Substitutions in a nanobody against Thioalkalivibrio thioredoxin

The target was thioredoxin from Thioalkalivibrio: MSQSSSADKPGASGDLPALDAGGFHHRLQEVPGAAVVLFTRRGCSACHAMGDALRRWQVEGDAPALFCVDAEVDTALVREFEVFHLPALFVFVDGEYHGPLQTPPRVPLLRQALQARLRLPPEEAP

The starting nanobody, numbered sequentially like the target, was: QVQLVQSGGGLVQAGGSLRLSCAASVRPISTLSIGWYRQAPGKQRELVADINKEGRTKYADSGKGRFTISRDNAKNTVYLQMNRLKPEDTAVYYCHALDFSGNPLSAWGQGTQVTVSS

Predicted complex (target, then binder):
Amino acid sequence: MSQSSSADKPGASGDLPALDAGGFHHRLQEVPGAAVVLFTRRGCSACHAMGDALRRWQVEGDAPALFCVDAEVDTALVREFEVFHLPALFVFVDGEYHGPLQTPPRVPLLRQALQARLRLPPEEAP
Amino acid sequence: QVQLVQSGGGLVQAGGSLRLSCAASVRPISTLSIGWYRQAPGKQRELVADINKEGRTKYADSGKGRFTISRDNAKNTVYLQMNRLKPEDTAVYYCHALDFSGNPLSAWGQGTQVTVSS
């Protein structure tokens, strides 16, 4: 069980690792500290803009662990987190749900939003 | 816009089976992801099963191995087959349609009571 989920699949170029419904919670429990998960789909320009911003954040070197979920494929996760609009970003800390991020797709704003979210207590998962 | 009409349900003894139906109108069921939820008195609604547009299924641990979600495109209907029912499965069950192509779509069925007696 744990061994088969340890390798992330390569994503697109710039490569946020993809999570699927089967491995989501187990994989995040392996990430110490903050992780940010992007719910996204193909054909969504706002989603692509957010993905691009997250990849730029990785290049700047102070990004949290970053992952993506294909909302058209992993609809069980979409339902679990009540994702009714895309893109959606959620923060996890030490594998536990911490809360959503609401931010334009720009690295300075992403950094600021994460810092603000981390200063708040964790919310109940939806 | 989509309408979901549920049927099935009722009272059954522990160990029994029921099949719930969720029939869609206006839209082909093949263009939708369908989830089944349940809500017991005094508890939060919880996801039980999901089927995506490609037919891939996922189940909550509470019903895994006992519940099966399936889709019949010809009847425009999604089913939840529930076997080896327990009193803990007593709840109102809802189907939910979801689609992100074009304008986002989220629609609920009217709910179906399932009561499992010991």

All structures and effects described here were computed predictions rather than measurements.

Round 1. The substitution K58V replaced a lysine in the binder's CDR2 that lay against target Ala21 and Ala76. Compared with the starting design, it was predicted to enhance affinity, and the variant became the current lead. Val58 retained only the Ala76 contact, suggesting that a compact nonpolar side chain suited this alanine better than a long, charged one.

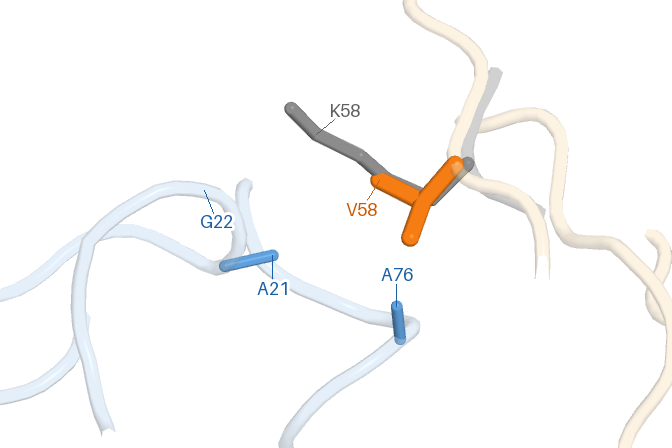
K58V beside target Ala21, Gly22 and Ala76, with the old side chain gray, the new one orange and target residues blue. Each close-up shows one of several predicted models, with close polar atoms joined by dashes; some don't hold up in repeat predictions, and the text doesn't count them.

Round 2. L98P changed a CDR3 leucine that touched target Thr75, Val78, Arg79 and Phe84. Afterwards, the binder was expected to hold the target far more loosely than the current lead, and Leu98 was kept. No reliable binding arrangement emerged. Proline may have both removed hydrophobic contact and distorted the backbone.

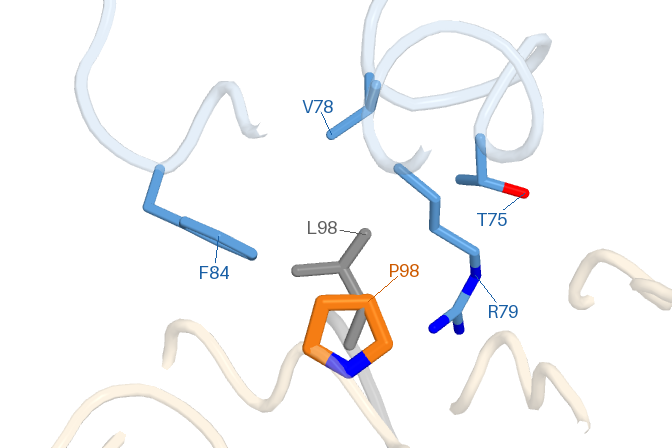
L98P overlaid on the earlier design's pose, with target Thr75, Val78, Arg79 and Phe84.

Round 3. I29V shortened a CDR1 residue that made no consistent contact with the target. Predicted binding strength seemed level with that of the current lead, which stayed unchanged. Val29 also lacked a stable partner, probably explaining why the missing methyl group mattered little.

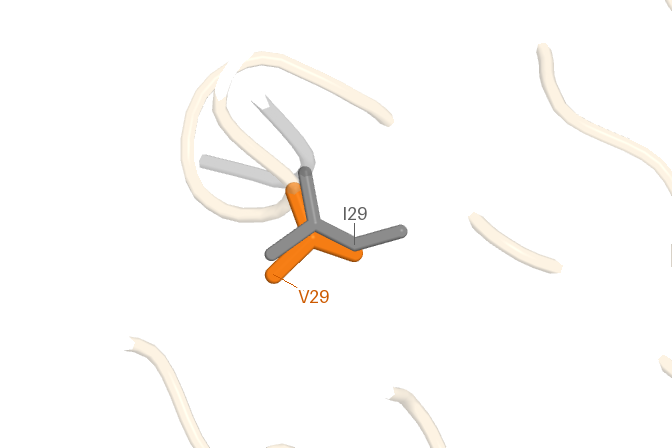
I29V, with no target residue near enough to be drawn.

Round 4. V58D put a negative charge in place of the CDR2 valine resting on target Ala76. The variant's affinity was estimated to be lower than that of the current lead, so Val58 remained. Asp58 still touched Ala76, and binder Arg56 gained a hydrogen bond to the backbone of target Val73. Since valine outperformed both lysine and aspartate, this site appeared to prefer a nonpolar group to either charge.

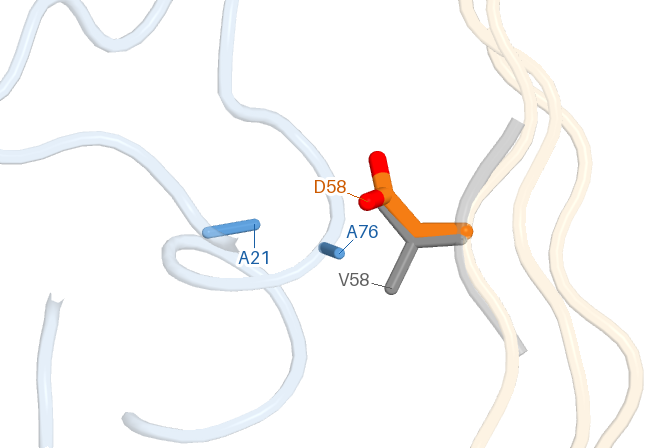
V58D beside target Ala21 and Ala76.

Round 5. K53S removed a CDR2 lysine that only grazed target Glu72 in the current lead. The serine form was predicted to grip the target far less tightly and was dropped. It could not be placed on the target with confidence. So light a contact did not readily explain the loss, although Lys53 had formed a salt bridge with Glu72 in the starting design, hinting at a role for charge attraction.

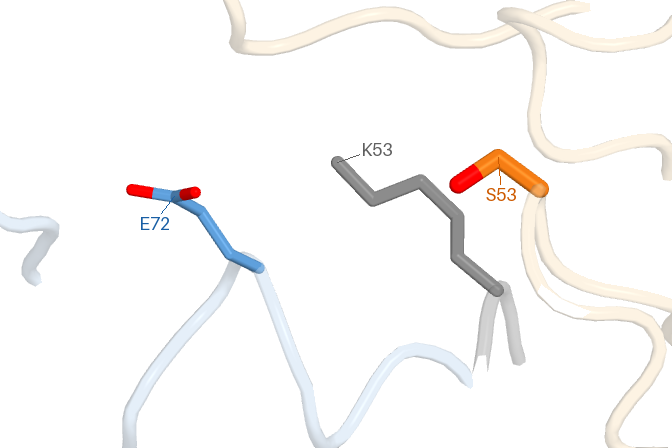
K53S beside target Glu72.

Round 6. L98A trimmed the CDR3 leucine that met target Thr75, Val78, Arg79 and Phe84. According to the prediction, it probably impaired recognition severely relative to the current lead, and it was discarded. The binding mode was uncertain. Because alanine lacks proline's backbone constraints, the two results together pointed to a need for leucine's nonpolar bulk.

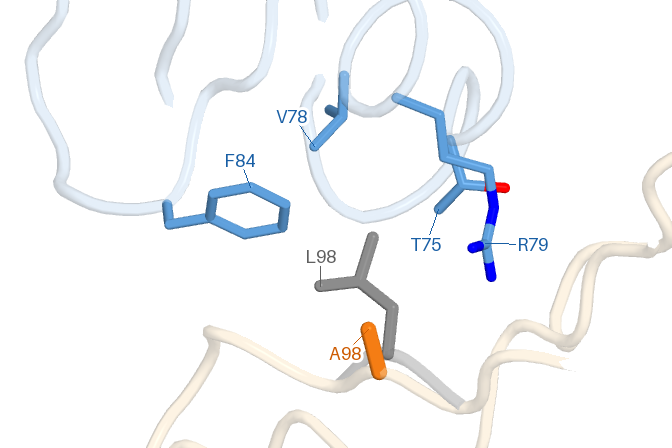
L98A overlaid on the earlier design's pose, with target Thr75, Val78, Arg79 and Phe84.

Round 7. D50I replaced a CDR2 aspartate that formed a salt bridge with target Arg79 and hydrogen bonds with Thr75 and the Ala76 backbone. Compared with the current lead, it was predicted to reduce affinity sharply, and Asp50 was retained. No dependable complex was obtained. Isoleucine could supply neither the charge nor the hydrogen bond acceptors, which likely left these polar target groups unsatisfied.

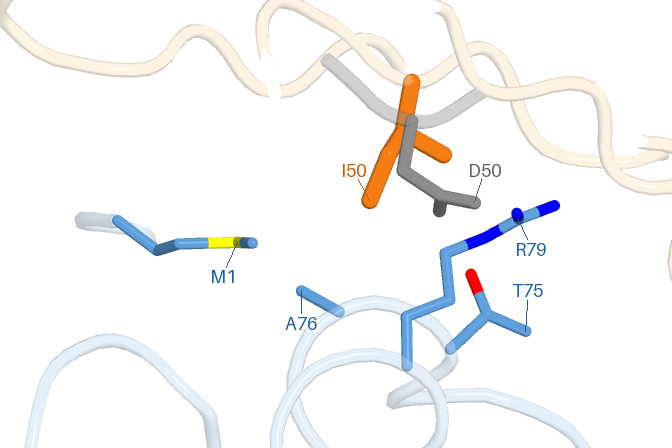
D50I with target Met1, Thr75, Ala76 and Arg79.

Round 8. E54Y introduced an aromatic ring in CDR2, where glutamate had no lasting target contact. After this substitution, the modelled binder held the target more tightly than the current lead and took its place. Tyr54 lay against target Val73, so the gain plausibly came from covering a hydrophobic side chain that glutamate had left unused.

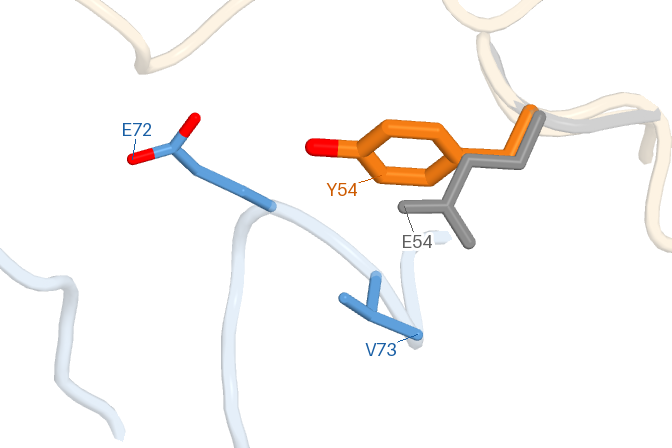
E54Y beside target Glu72 and Val73.

Round 9. G35T added a branched side chain at a CDR1 glycine that just brushed target Arg79. Computed binding strength appeared far lower than for the current lead, and glycine stayed. The variant had no well-defined position on the target. Threonine may have crowded the space that Arg79 occupied against the binder.

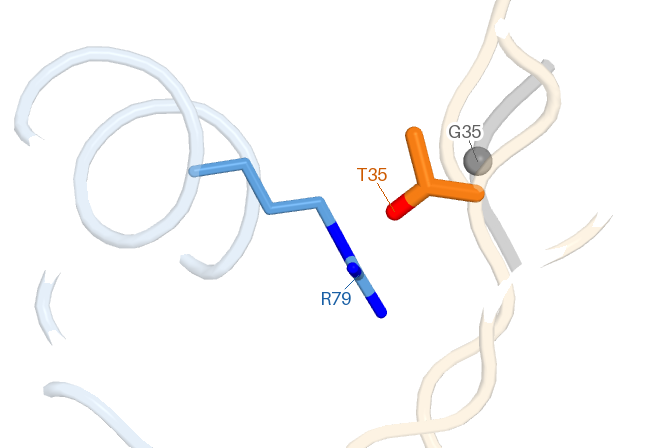
G35T beside target Arg79.

Round 10. I34Q placed a polar residue at the neighboring CDR1 position, where isoleucine had marginal contact with target Arg79. Affinity was estimated to be far below that of the current lead, and the variant was set aside. Gln34 made similarly slight contact, but binder Tyr37 and the His96 backbone lost their hydrogen bonds to Arg79. The effect was perhaps indirect, since this position usually faces the nanobody core, where glutamine could disturb packing.

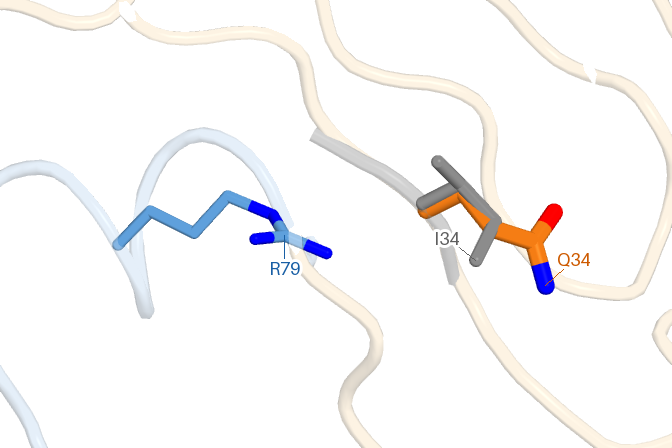
I34Q beside target Arg79.

Round 11. H96F exchanged a CDR3 histidine that hydrogen-bonded to target Arg79 through both backbone and side chain. The phenylalanine form was expected to grip much less tightly than the current lead and was not adopted. Its placement on the target was unresolved. Phenylalanine's larger ring lacks histidine's hydrogen-bonding nitrogens, which probably made it a poor partner for the arginine.

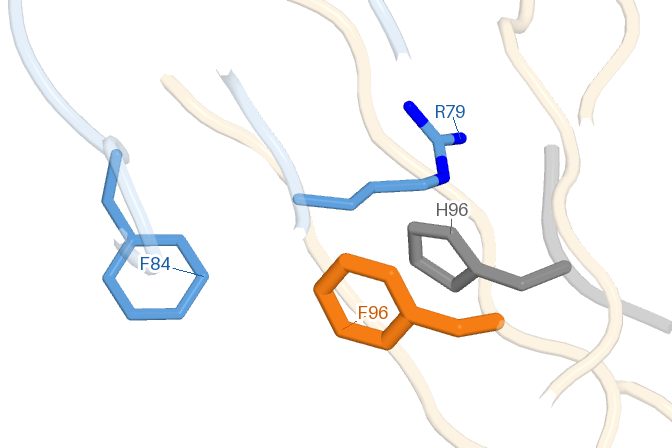
H96F with target Arg79 and Phe84.

Round 12. P104L replaced a CDR3 proline that scarcely reached target Phe84. As modelled, it probably enhanced recognition of the target, and the variant became the current lead. Leu104 settled against target Val83 and Phe84. Binder Lys53 gained packing with target Glu72, and binder Phe100 with Arg41 and Glu72. Phe100 also lost its Val78 contact and backbone hydrogen bond to Arg41, while binder Tyr37 lost its hydrogen bond to Arg79. The added hydrophobic coverage apparently outweighed these losses.

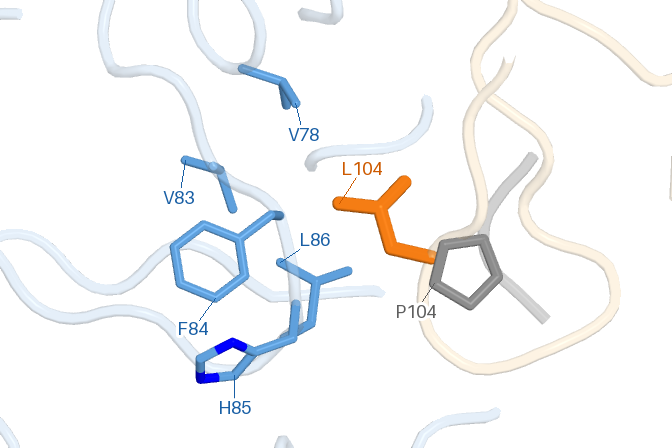
P104L with target Val78, Val83, Phe84, His85 and Leu86.

Round 13. R56H altered a CDR2 arginine in faint contact with target Val73. It was predicted to roughly preserve the affinity of the current lead and was not carried forward. His56 had no persistent target contact, consistent with a peripheral position that contributed little.

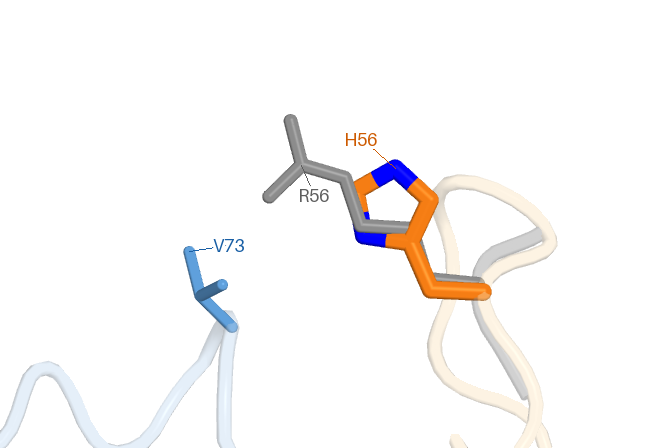
R56H beside target Val73.

Round 14. L104I moved the branch point of the CDR3 side chain lying on target Val83 and Phe84. The resulting binder was predicted to hold on more loosely than the current lead, so leucine was kept. Ile104 touched Phe84 and His85 instead. Binder Leu98 lost contact with target Thr75, and binder Asn103 lost hydrogen bonds to target Arg41 and the Leu86 backbone. Branching nearer the backbone may have displaced the loop.

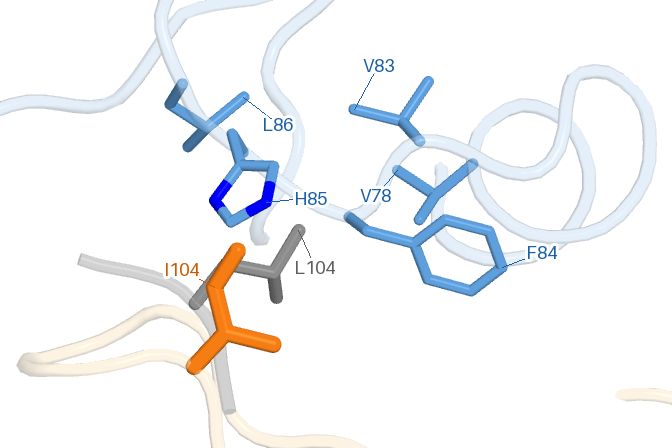
L104I with target Val78, Val83, Phe84, His85 and Leu86.

Round 15. F100W enlarged a CDR3 ring that contacted target Arg41, Ala71, Glu72, Thr75 and Leu86. Predicted binding strength seemed lower than for the current lead, and Phe100 remained. Trp100 traded Thr75 for His85 and hydrogen-bonded to the Ala71 backbone. However, binder Lys53 and Tyr54 lost their packing against target Glu72 and Val73, respectively, and binder Asn103 lost its backbone hydrogen bond to Arg41. The larger ring possibly pushed these partners apart.

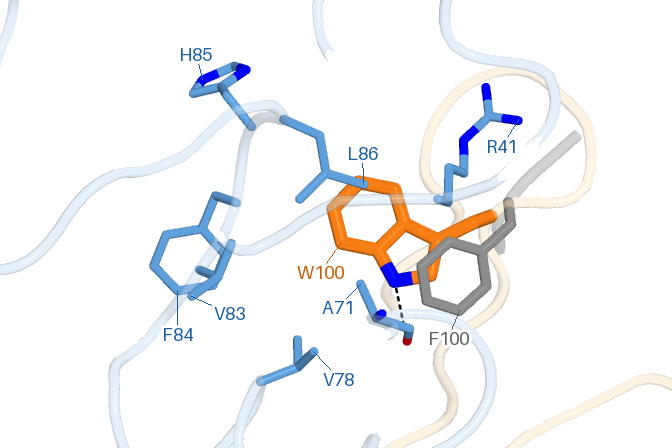
F100W with target Arg41, Ala71, Val78, Val83, Phe84, His85 and Leu86.

The best design combined K58V, E54Y and P104L and was predicted to bind far better than the starting nanobody: QVQLVQSGGGLVQAGGSLRLSCAASVRPISTLSIGWYRQAPGKQRELVADINKYGRTVYADSGKGRFTISRDNAKNTVYLQMNRLKPEDTAVYYCHALDFSGNLLSAWGQGTQVTVSS

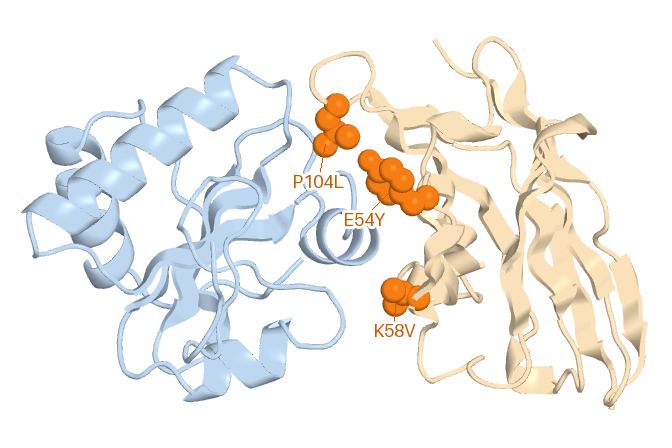
The final complex, with the target pale blue, the binder pale orange and the substituted side chains as orange spheres.

Overall, the predictions favored a binder that met target Thr75 and Arg79 with polar partners: an acidic Asp50, and hydrogen bonds from Ser33 and, for Arg79, His96. A minimal Gly35 and a hydrophobic Ile34 appeared to support this center. Around it, they favored Leu98 against target Val78, Phe100 against Ala71 and Leu86, Leu104 against Val83 and Phe84, Val58 against Ala76, an aromatic Tyr54 against Val73, and a positive Lys53 near Glu72. On the binder, they disfavored charge at position 58, nonpolar replacements at 50 or 96, serine at 53, glutamine at 34, threonine at 35, lost bulk at 98, a larger ring at 100, and proline or isoleucine at 104.